# Binder variants against a thioredoxin-like fold protein

The target was a thioredoxin-like fold domain-containing protein from Archaea.

Target sequence: MEGLVVSGRFKIVIFKSERTPKYSQVVKTVRSSLEKLGLDLEVEEVDVSKNPEMAVRSGVISTPTIDIVGLNWRFIGLPTEDELIAVLESLKEEGEKRGKEE

Starting binder: SNNMTYEEFVAAMKDPGKTPEQLGEIAGKFGAVHGEKGAKYNFQLYEELKGDKESPLYKKFRAFLIAVFRYNDIMAEENQ

Predicted starting complex, target first:
């Protein structure tokens, strides 16, 4: 039905360029992982050729890089879906703790 | 190994005889392509220049960064 909402503390940033190998697989893996977990996170795509400043501020030196903002975690290259899900599962735990806050 | 200091990196960036593409190719071989040193130099210079993004030096640095990322993409393809 509705996905578990983890408020604006967390988002996913995918750093890419025009030539990023397997970029469609990267996006598919990210979105599939979120769907399977029922997470409704913002997914931002940053083209490092168009926004090198953001890449520099983030310490990104290669693409693809998947940065999970709020968890201080990133994947360099294409993770497996299982690897991404294992990391993203901690966000469901955080969302449940927040659901108890009045 | 890479012997370039940050001061030498900045001096090279200010050298009117070097284009951003030439600097990007050099940096790709010695600093910014595959190493934390290059990432640190890029971050440091960005922090120094971000207060005036209309300056000629900032614009040249920005073009350099784009050239570096293009070089990194080429190297990543070759190493597969």
């Amino acid at each position: 039905m509705e996905g578990l909402v983890v408020s604006g503390r967390f988002k996913i940033v995918i750093f890419k360029s025009e030539r990023t190998p397997k970029y469609s697989q990267v996006v598919k893996t990210v979105r599939s992982s979120l769907e399977k977990l029922g997470l409704d996170l913002e997914v931002e795509e940053v083209d490092v050729s168009k926004n090198p400043e953001m890449a520099v501020r983030s310490g990104v030196i290669s693409t693809p890089t998947i940065d999970i903002v709020g968890l201080n975690w990133r994947f360099i290259g294409l993770p497996t879906e299982d690897e991404l899900i294992a990391v993203l599962e901690s966000l469901k735990e955080e969302g449940e703790k927040r659901g108890k806050e009045e | 190994s890479n012997n370039m200091t940050y001061e030498e990196f900045v001096a090279a960036m200010k050298d009117p005889g070097k284009t951003p593409e030439q600097l990007g190719e050099i940096a790709g071989k010695f600093g910014a392509v595959h190493g934390e040193k290059g990432a640190k130099y890029n971050f440091q210079l960005y922090e120094e220049l971000k207060g005036d993004k209309e300056s000629p030096l900032y614009k040249k640095f920005r073009a350099f960064l784009i050239a570096v990322f293009r070089y990194n993409d080429i190297m990543a393809e070759e190493n597969q």

All structures and binding effects described here were computed, not measured.

Step 1. Carrying F to M at position 43 and Y to K at position 46, the binder was predicted to attach far less firmly than the starting design. Both original rings, on helix 3, had rested against target V56 and R57, and Y46 also reached target E53. The variant could not be placed reliably, perhaps because flexible chains covered this target helix less well than rings. Neither mutation was kept.

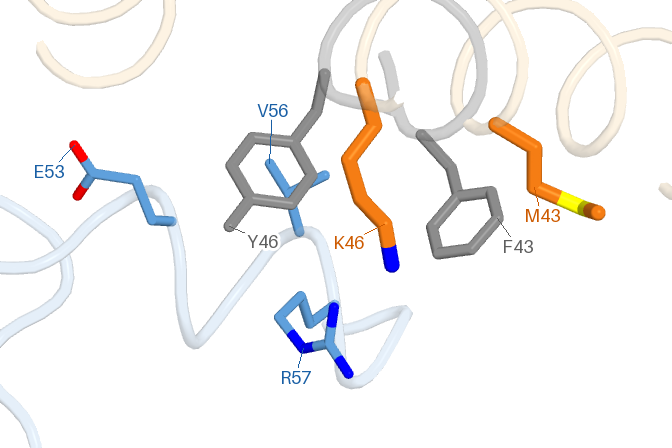
F to M at position 43 and Y to K at position 46, overlaid on the earlier pose, with old side chains gray, new ones orange and target E53, V56 and R57 blue. Here and below, any dashes link polar atoms that lie close in one sampled model; some don't hold up in repeat predictions, and the text doesn't count them.

Step 2. The variant with V to Y at position 33, A to M at position 39 and Y to K at position 46, modelled with the target, seemed a much weaker binder. V33 and A39 had only grazed target I61, whereas Y46 had covered target E53, V56 and R57. No dependable complex emerged. Losing Y46 was a plausible cause, shared with step 1 but not isolated, and the starting design stayed.

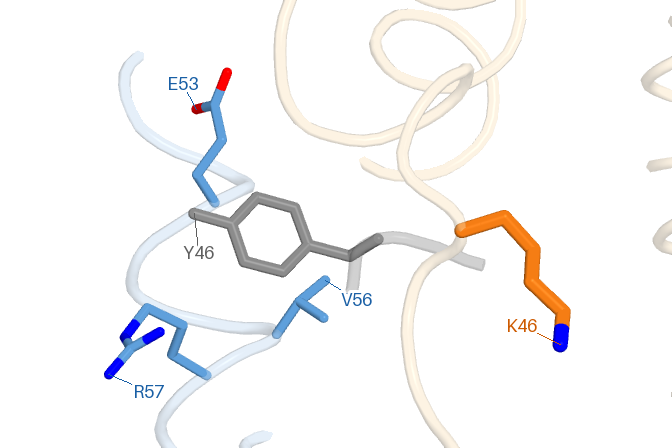
Y to K at position 46, overlaid on the earlier pose beside target E53, V56 and R57.

Step 3. Y to D at position 46, K to E at position 50 and F to G at position 69 were together expected to lower affinity sharply. Binder K50 had made no lasting contact, but F69, on helix 4, had sat against target V48, A55, V60 and I61. Removing the rings at both 46 and 69 probably stripped away much of the nonpolar interface. The variant had no convincing placement and was dropped.

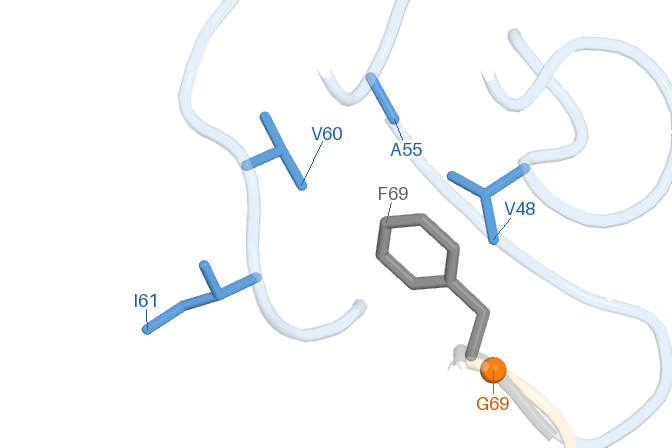
F to G at position 69, overlaid on the earlier pose beside target V48, A55, V60 and I61.

Step 4. With A to V at position 39, N to F at position 42 and R to V at position 62, the binder was predicted to attach about as firmly as before. V39 packed against target G59 and I61, and F42 against target V56 and I61. V62, however, lost the arginine's salt bridge to target E53 and hydrogen bond to the target K50 backbone. Gains and losses may have cancelled, and the mutations were not kept.

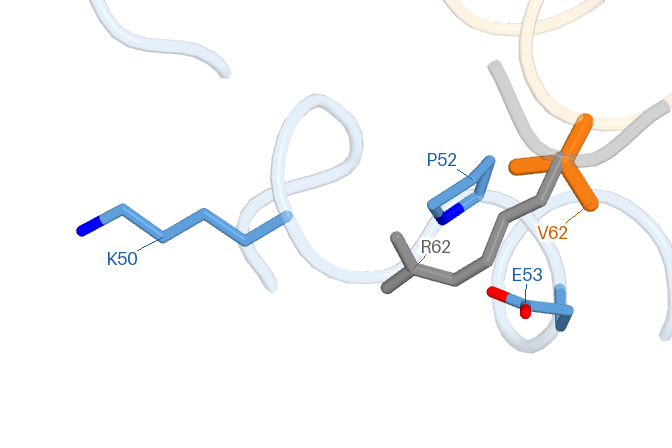
R to V at position 62, with target K50, P52 and E53.

Step 5. Modelled in the complex, the variant with R to E at position 70 seemed a stronger binder. R70, on helix 4, had held a positive charge close to target R19. E70 made no persistent contact in this model, so the gain probably came from relieving repulsion. This became the best design so far.

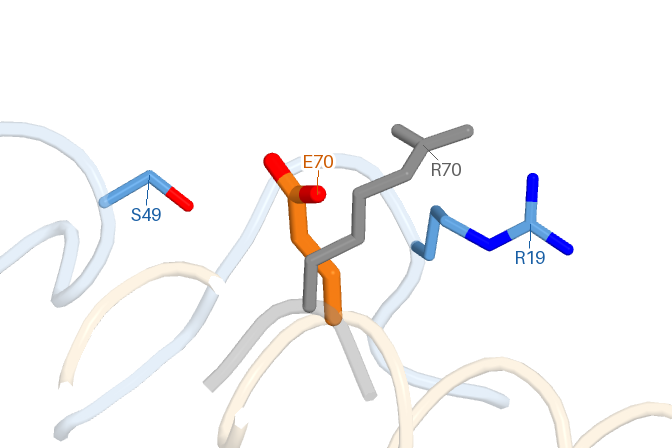
R to E at position 70, with target R19 and S49.

Step 6. F to Y at position 69 was expected to leave affinity roughly intact. Tyrosine still packed against target V48 and A55, added target P52 and hydrogen-bonded to the target V60 backbone, but gave up packing against target I61 and S62. The exchange appeared even, and F69 stayed.

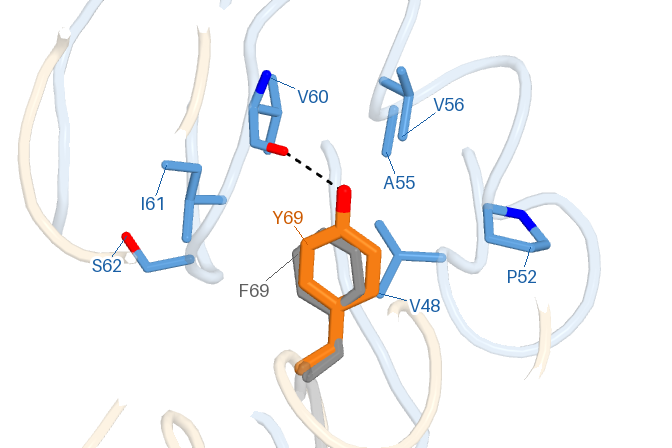
F to Y at position 69, with target V48, P52, A55, V56, V60, I61 and S62.

Step 7. Carrying L to H at position 49, the binder was predicted to attach far less firmly. L49, on helix 3, had no regular contact with the target and the variant had no reliable placement, so contacts did not explain the result. A polar ring may have disturbed the binder's own packing. Leucine was retained.

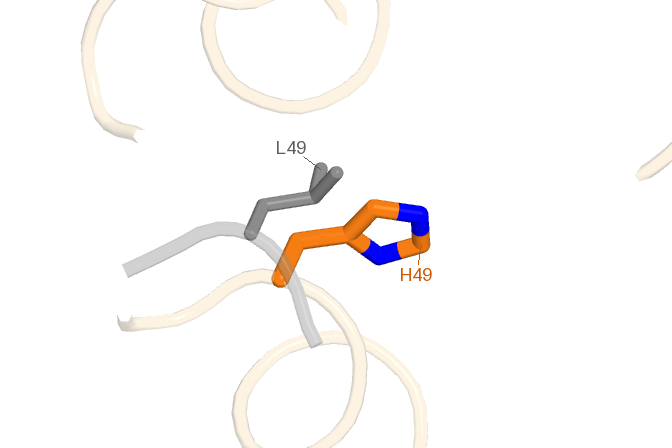
L to H at position 49, with no target residue near enough to draw.

Step 8. The variant with G to P at position 35 and F to Q at position 43 seemed a stronger binder when modelled. P35 only brushed target I61, as glycine had. Q43 kept the packing against target V56 and added hydrogen bonds to the backbone of target V56 and R57. Those bonds may have helped, or proline may have steadied the start of helix 3. Both mutations were carried forward.

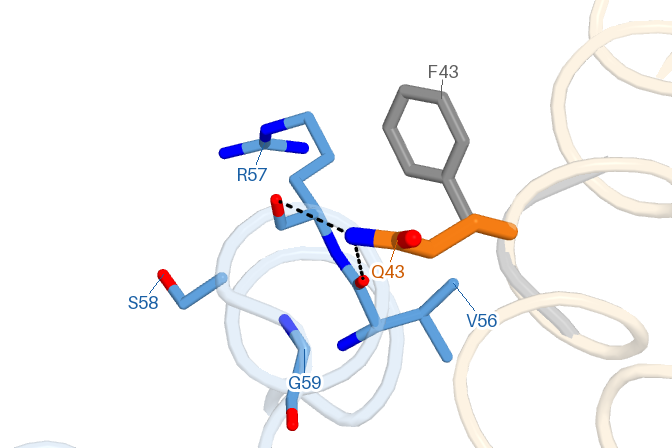
F to Q at position 43, with target V56, R57, S58 and G59.

Step 9. E to A at position 70 was expected to leave affinity about the same. In the best design so far, E70 now formed a salt bridge with target R19. Alanine lost it, but binder E77 picked up a bridge to the same arginine. This suggested that avoiding a positive charge at 70 mattered more than supplying a negative one. E70 stayed.

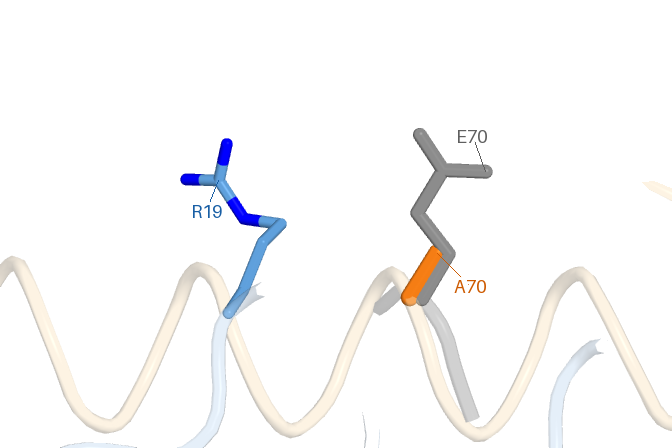
E to A at position 70, with target R19.

Step 10. With F to P at position 69, the binder was predicted to hold the target far less firmly. F69 had lain against target V48, A55 and the loop from V60 to T63. Proline lacks the backbone NH needed within a helix and probably distorted helix 4. No trustworthy complex was found, and the mutation was dropped.

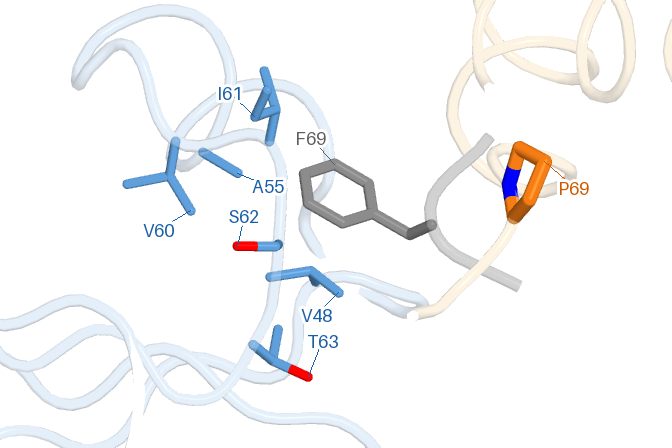
F to P at position 69, overlaid on the earlier pose beside target V48, A55 and V60 to T63.

Step 11. The variant with F to V at position 69, modelled with the target, seemed a much stronger binder. Valine kept contact with target V48, I61 and S62 but no longer reached target A55, V60 or T63. Elsewhere, binder Y46 gained a hydrogen bond to target R57. A compact nonpolar side chain may have let the binder settle better despite touching less itself. This became the best design so far.

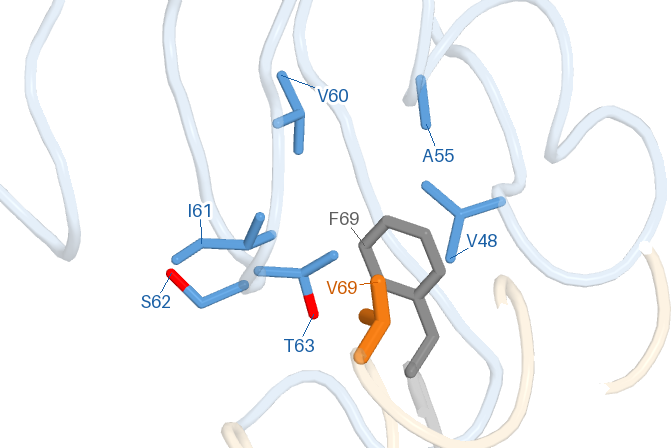
F to V at position 69, with target V48, A55 and V60 to T63.

Step 12. N to D at position 42, Y to L at position 46 and N to V at position 72 were expected to reduce affinity greatly. N42 had only skimmed target V56 and I61, but Y46 had hydrogen-bonded to target R57, and N72 to the target I61 backbone. Leucine and valine side chains cannot make such bonds, which may explain why no clear binding position emerged. None of the mutations was kept.

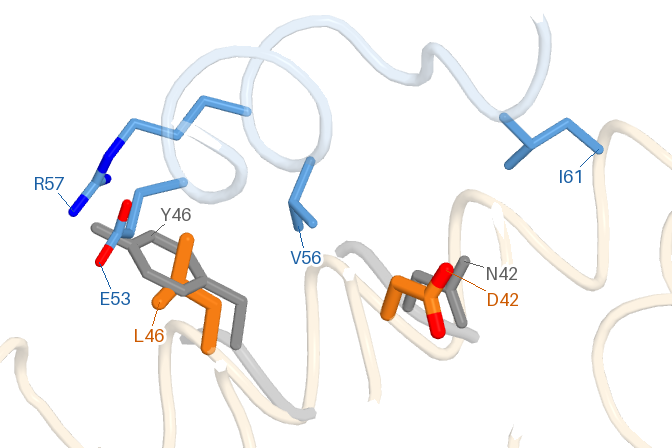
Y to L at position 46 and N to D at position 42, with target E53, V56, R57 and I61.

Step 13. Carrying Y to L at position 46, L to K at position 65 and V to L at position 68, the binder was predicted to attach much less firmly. L65 had rested on target P52 and V56, while V68 had lightly touched target I61. A charge facing that nonpolar patch could have been costly, as could losing Y46. The variant could not be positioned with confidence and was set aside.

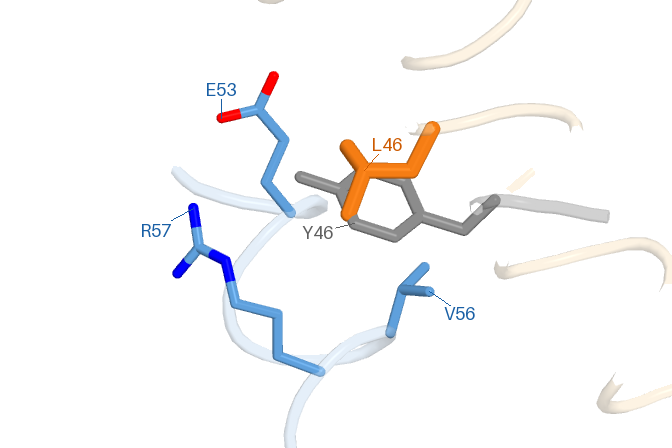
Y to L at position 46, with target E53, V56 and R57.

Step 14. The variant with R to A at position 62, I to T at position 66 and E to D at position 77 seemed a far weaker binder in the model. A62 lost the salt bridge to target E53 and the bond to the target K50 backbone. T66 touched target S49 but no longer P52, and the shorter D77 lost the bridge to target R19. Binder Y46 also lost its hydrogen bond. A new bridge from binder K53 to target E53 apparently could not compensate, and the mutations were dropped.

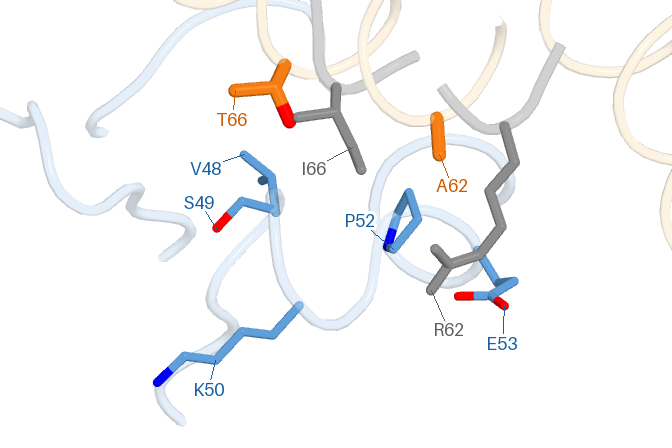
R to A at position 62 and I to T at position 66, with target V48, S49, K50, P52 and E53.

Step 15. E to A at position 70, now alongside V69, was expected to leave affinity essentially unchanged. E70 had only glancing contact with target R19 here, and alanine had no stable contact, so there seemed little to lose. E70 again stayed.

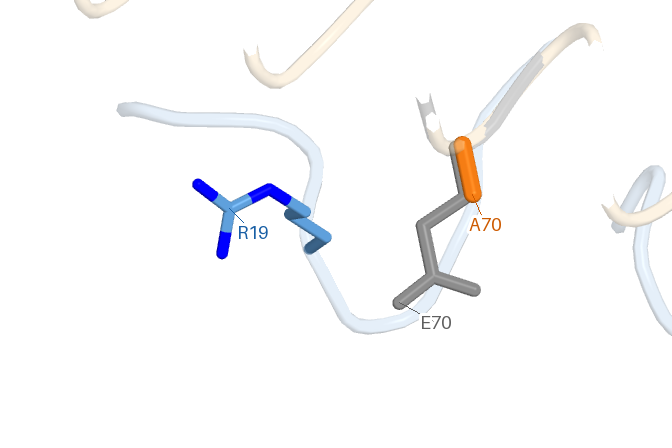
E to A at position 70, beside target R19.

Step 16. With G to L at position 38, A to M at position 39 and Q to L at position 43, the binder was predicted to attach more firmly. L38 packed against target I61, where glycine had offered nothing, and M39 joined it, whereas alanine had faced target G59. L43 lost the glutamine's hydrogen bonds and only grazed target V56 and R57. Nonpolar cover for target I61 plausibly outweighed that loss, though no mutation was tested alone. All three were carried forward.

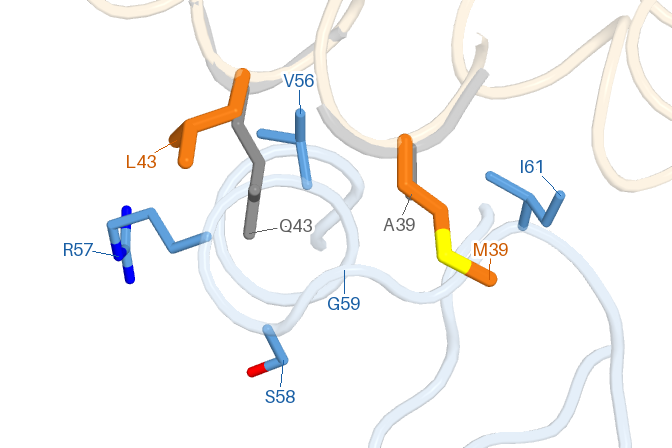
Q to L at position 43 and A to M at position 39, with target V56 to G59 and I61.

Step 17. The variant with L to K at position 38, N to Y at position 42 and V to E at position 69 seemed a much weaker binder when modelled. L38 and V69 had both packed against target I61, and V69 also against target V48 and S62, while N42 made only slight contact. Charges probably suited this largely nonpolar surface poorly, though the bulkier Y42 may have contributed. The variant had no reliable placement and was not kept.

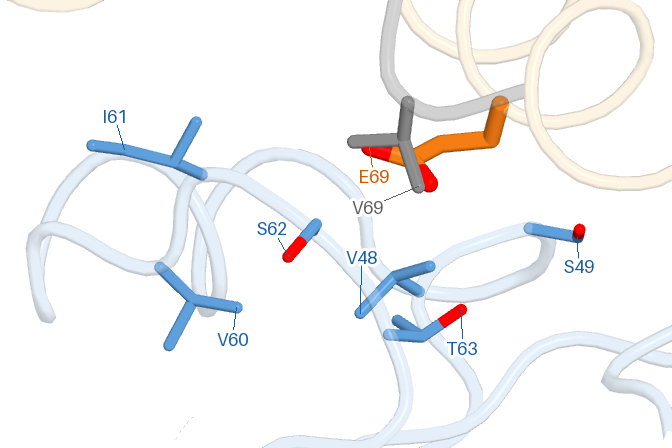
V to E at position 69, with target V48, S49 and V60 to T63.

Step 18. V to F at position 69, restoring the starting residue, was expected to lower affinity. The ring again reached target A55, V60 and T63, and binder N42 and L43 gained packing against target V56. Binder D73 gained a hydrogen bond to target S17 but lost one to the target T63 backbone, along with its packing against target S62. Binder E70 no longer packed against target R19. The larger ring seemed to shift the fit unfavorably, consistent with step 11, and valine stayed.

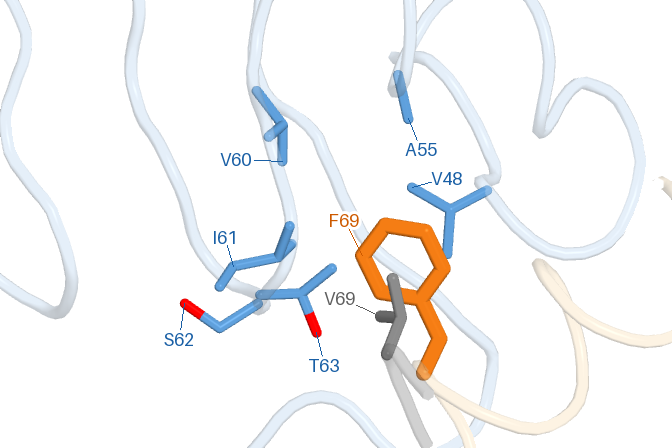
V to F at position 69, with target V48, A55 and V60 to T63.

The best design overall came from step 16 and was predicted to bind far more strongly than the start. It differed from the start in having P35, L38, M39, L43, V69 and E70.

Final binder: SNNMTYEEFVAAMKDPGKTPEQLGEIAGKFGAVHPEKLMKYNLQLYEELKGDKESPLYKKFRAFLIAVVEYNDIMAEENQ

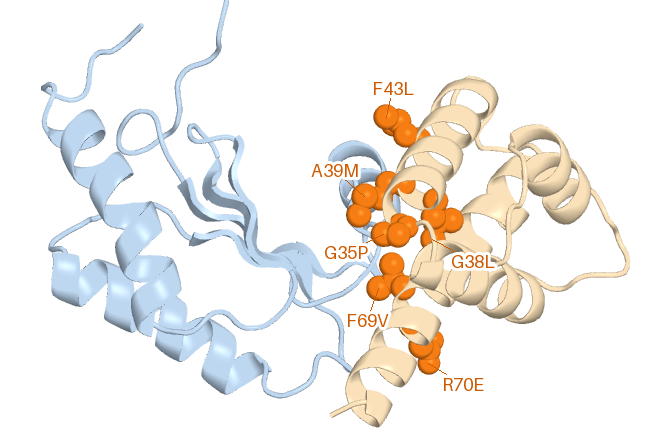
The final complex, with the target pale blue, the binder pale orange and side chains that differ from the start as orange spheres.

Against this target, the predictions favored a nonpolar center with polar contacts around it. The clearest preference was a compact nonpolar side chain at binder position 69, facing target V48, I61 and S62: valine outperformed phenylalanine, which tyrosine only matched. Around it, nonpolar L38 and M39 covered target I61, and L65 and I66 covered target P52. Binder Y46 supplied both ring packing and a hydrogen bond along the target helix. Every variant replacing it fared far worse, although it was never changed alone.

In the favored model, binder Y58 and R62 engaged target E53, N72 and D73 hydrogen-bonded to the target loop at I61 and T63, and E77 paired with target R19. None of these was tested singly, and R62 was replaceable in one combination. Near target R19, the predictions favored an acidic or small neutral residue at position 70 over arginine. They disfavored proline at 69, histidine in place of binder L49, and combinations that put charges at 38, 46, 65 or 69.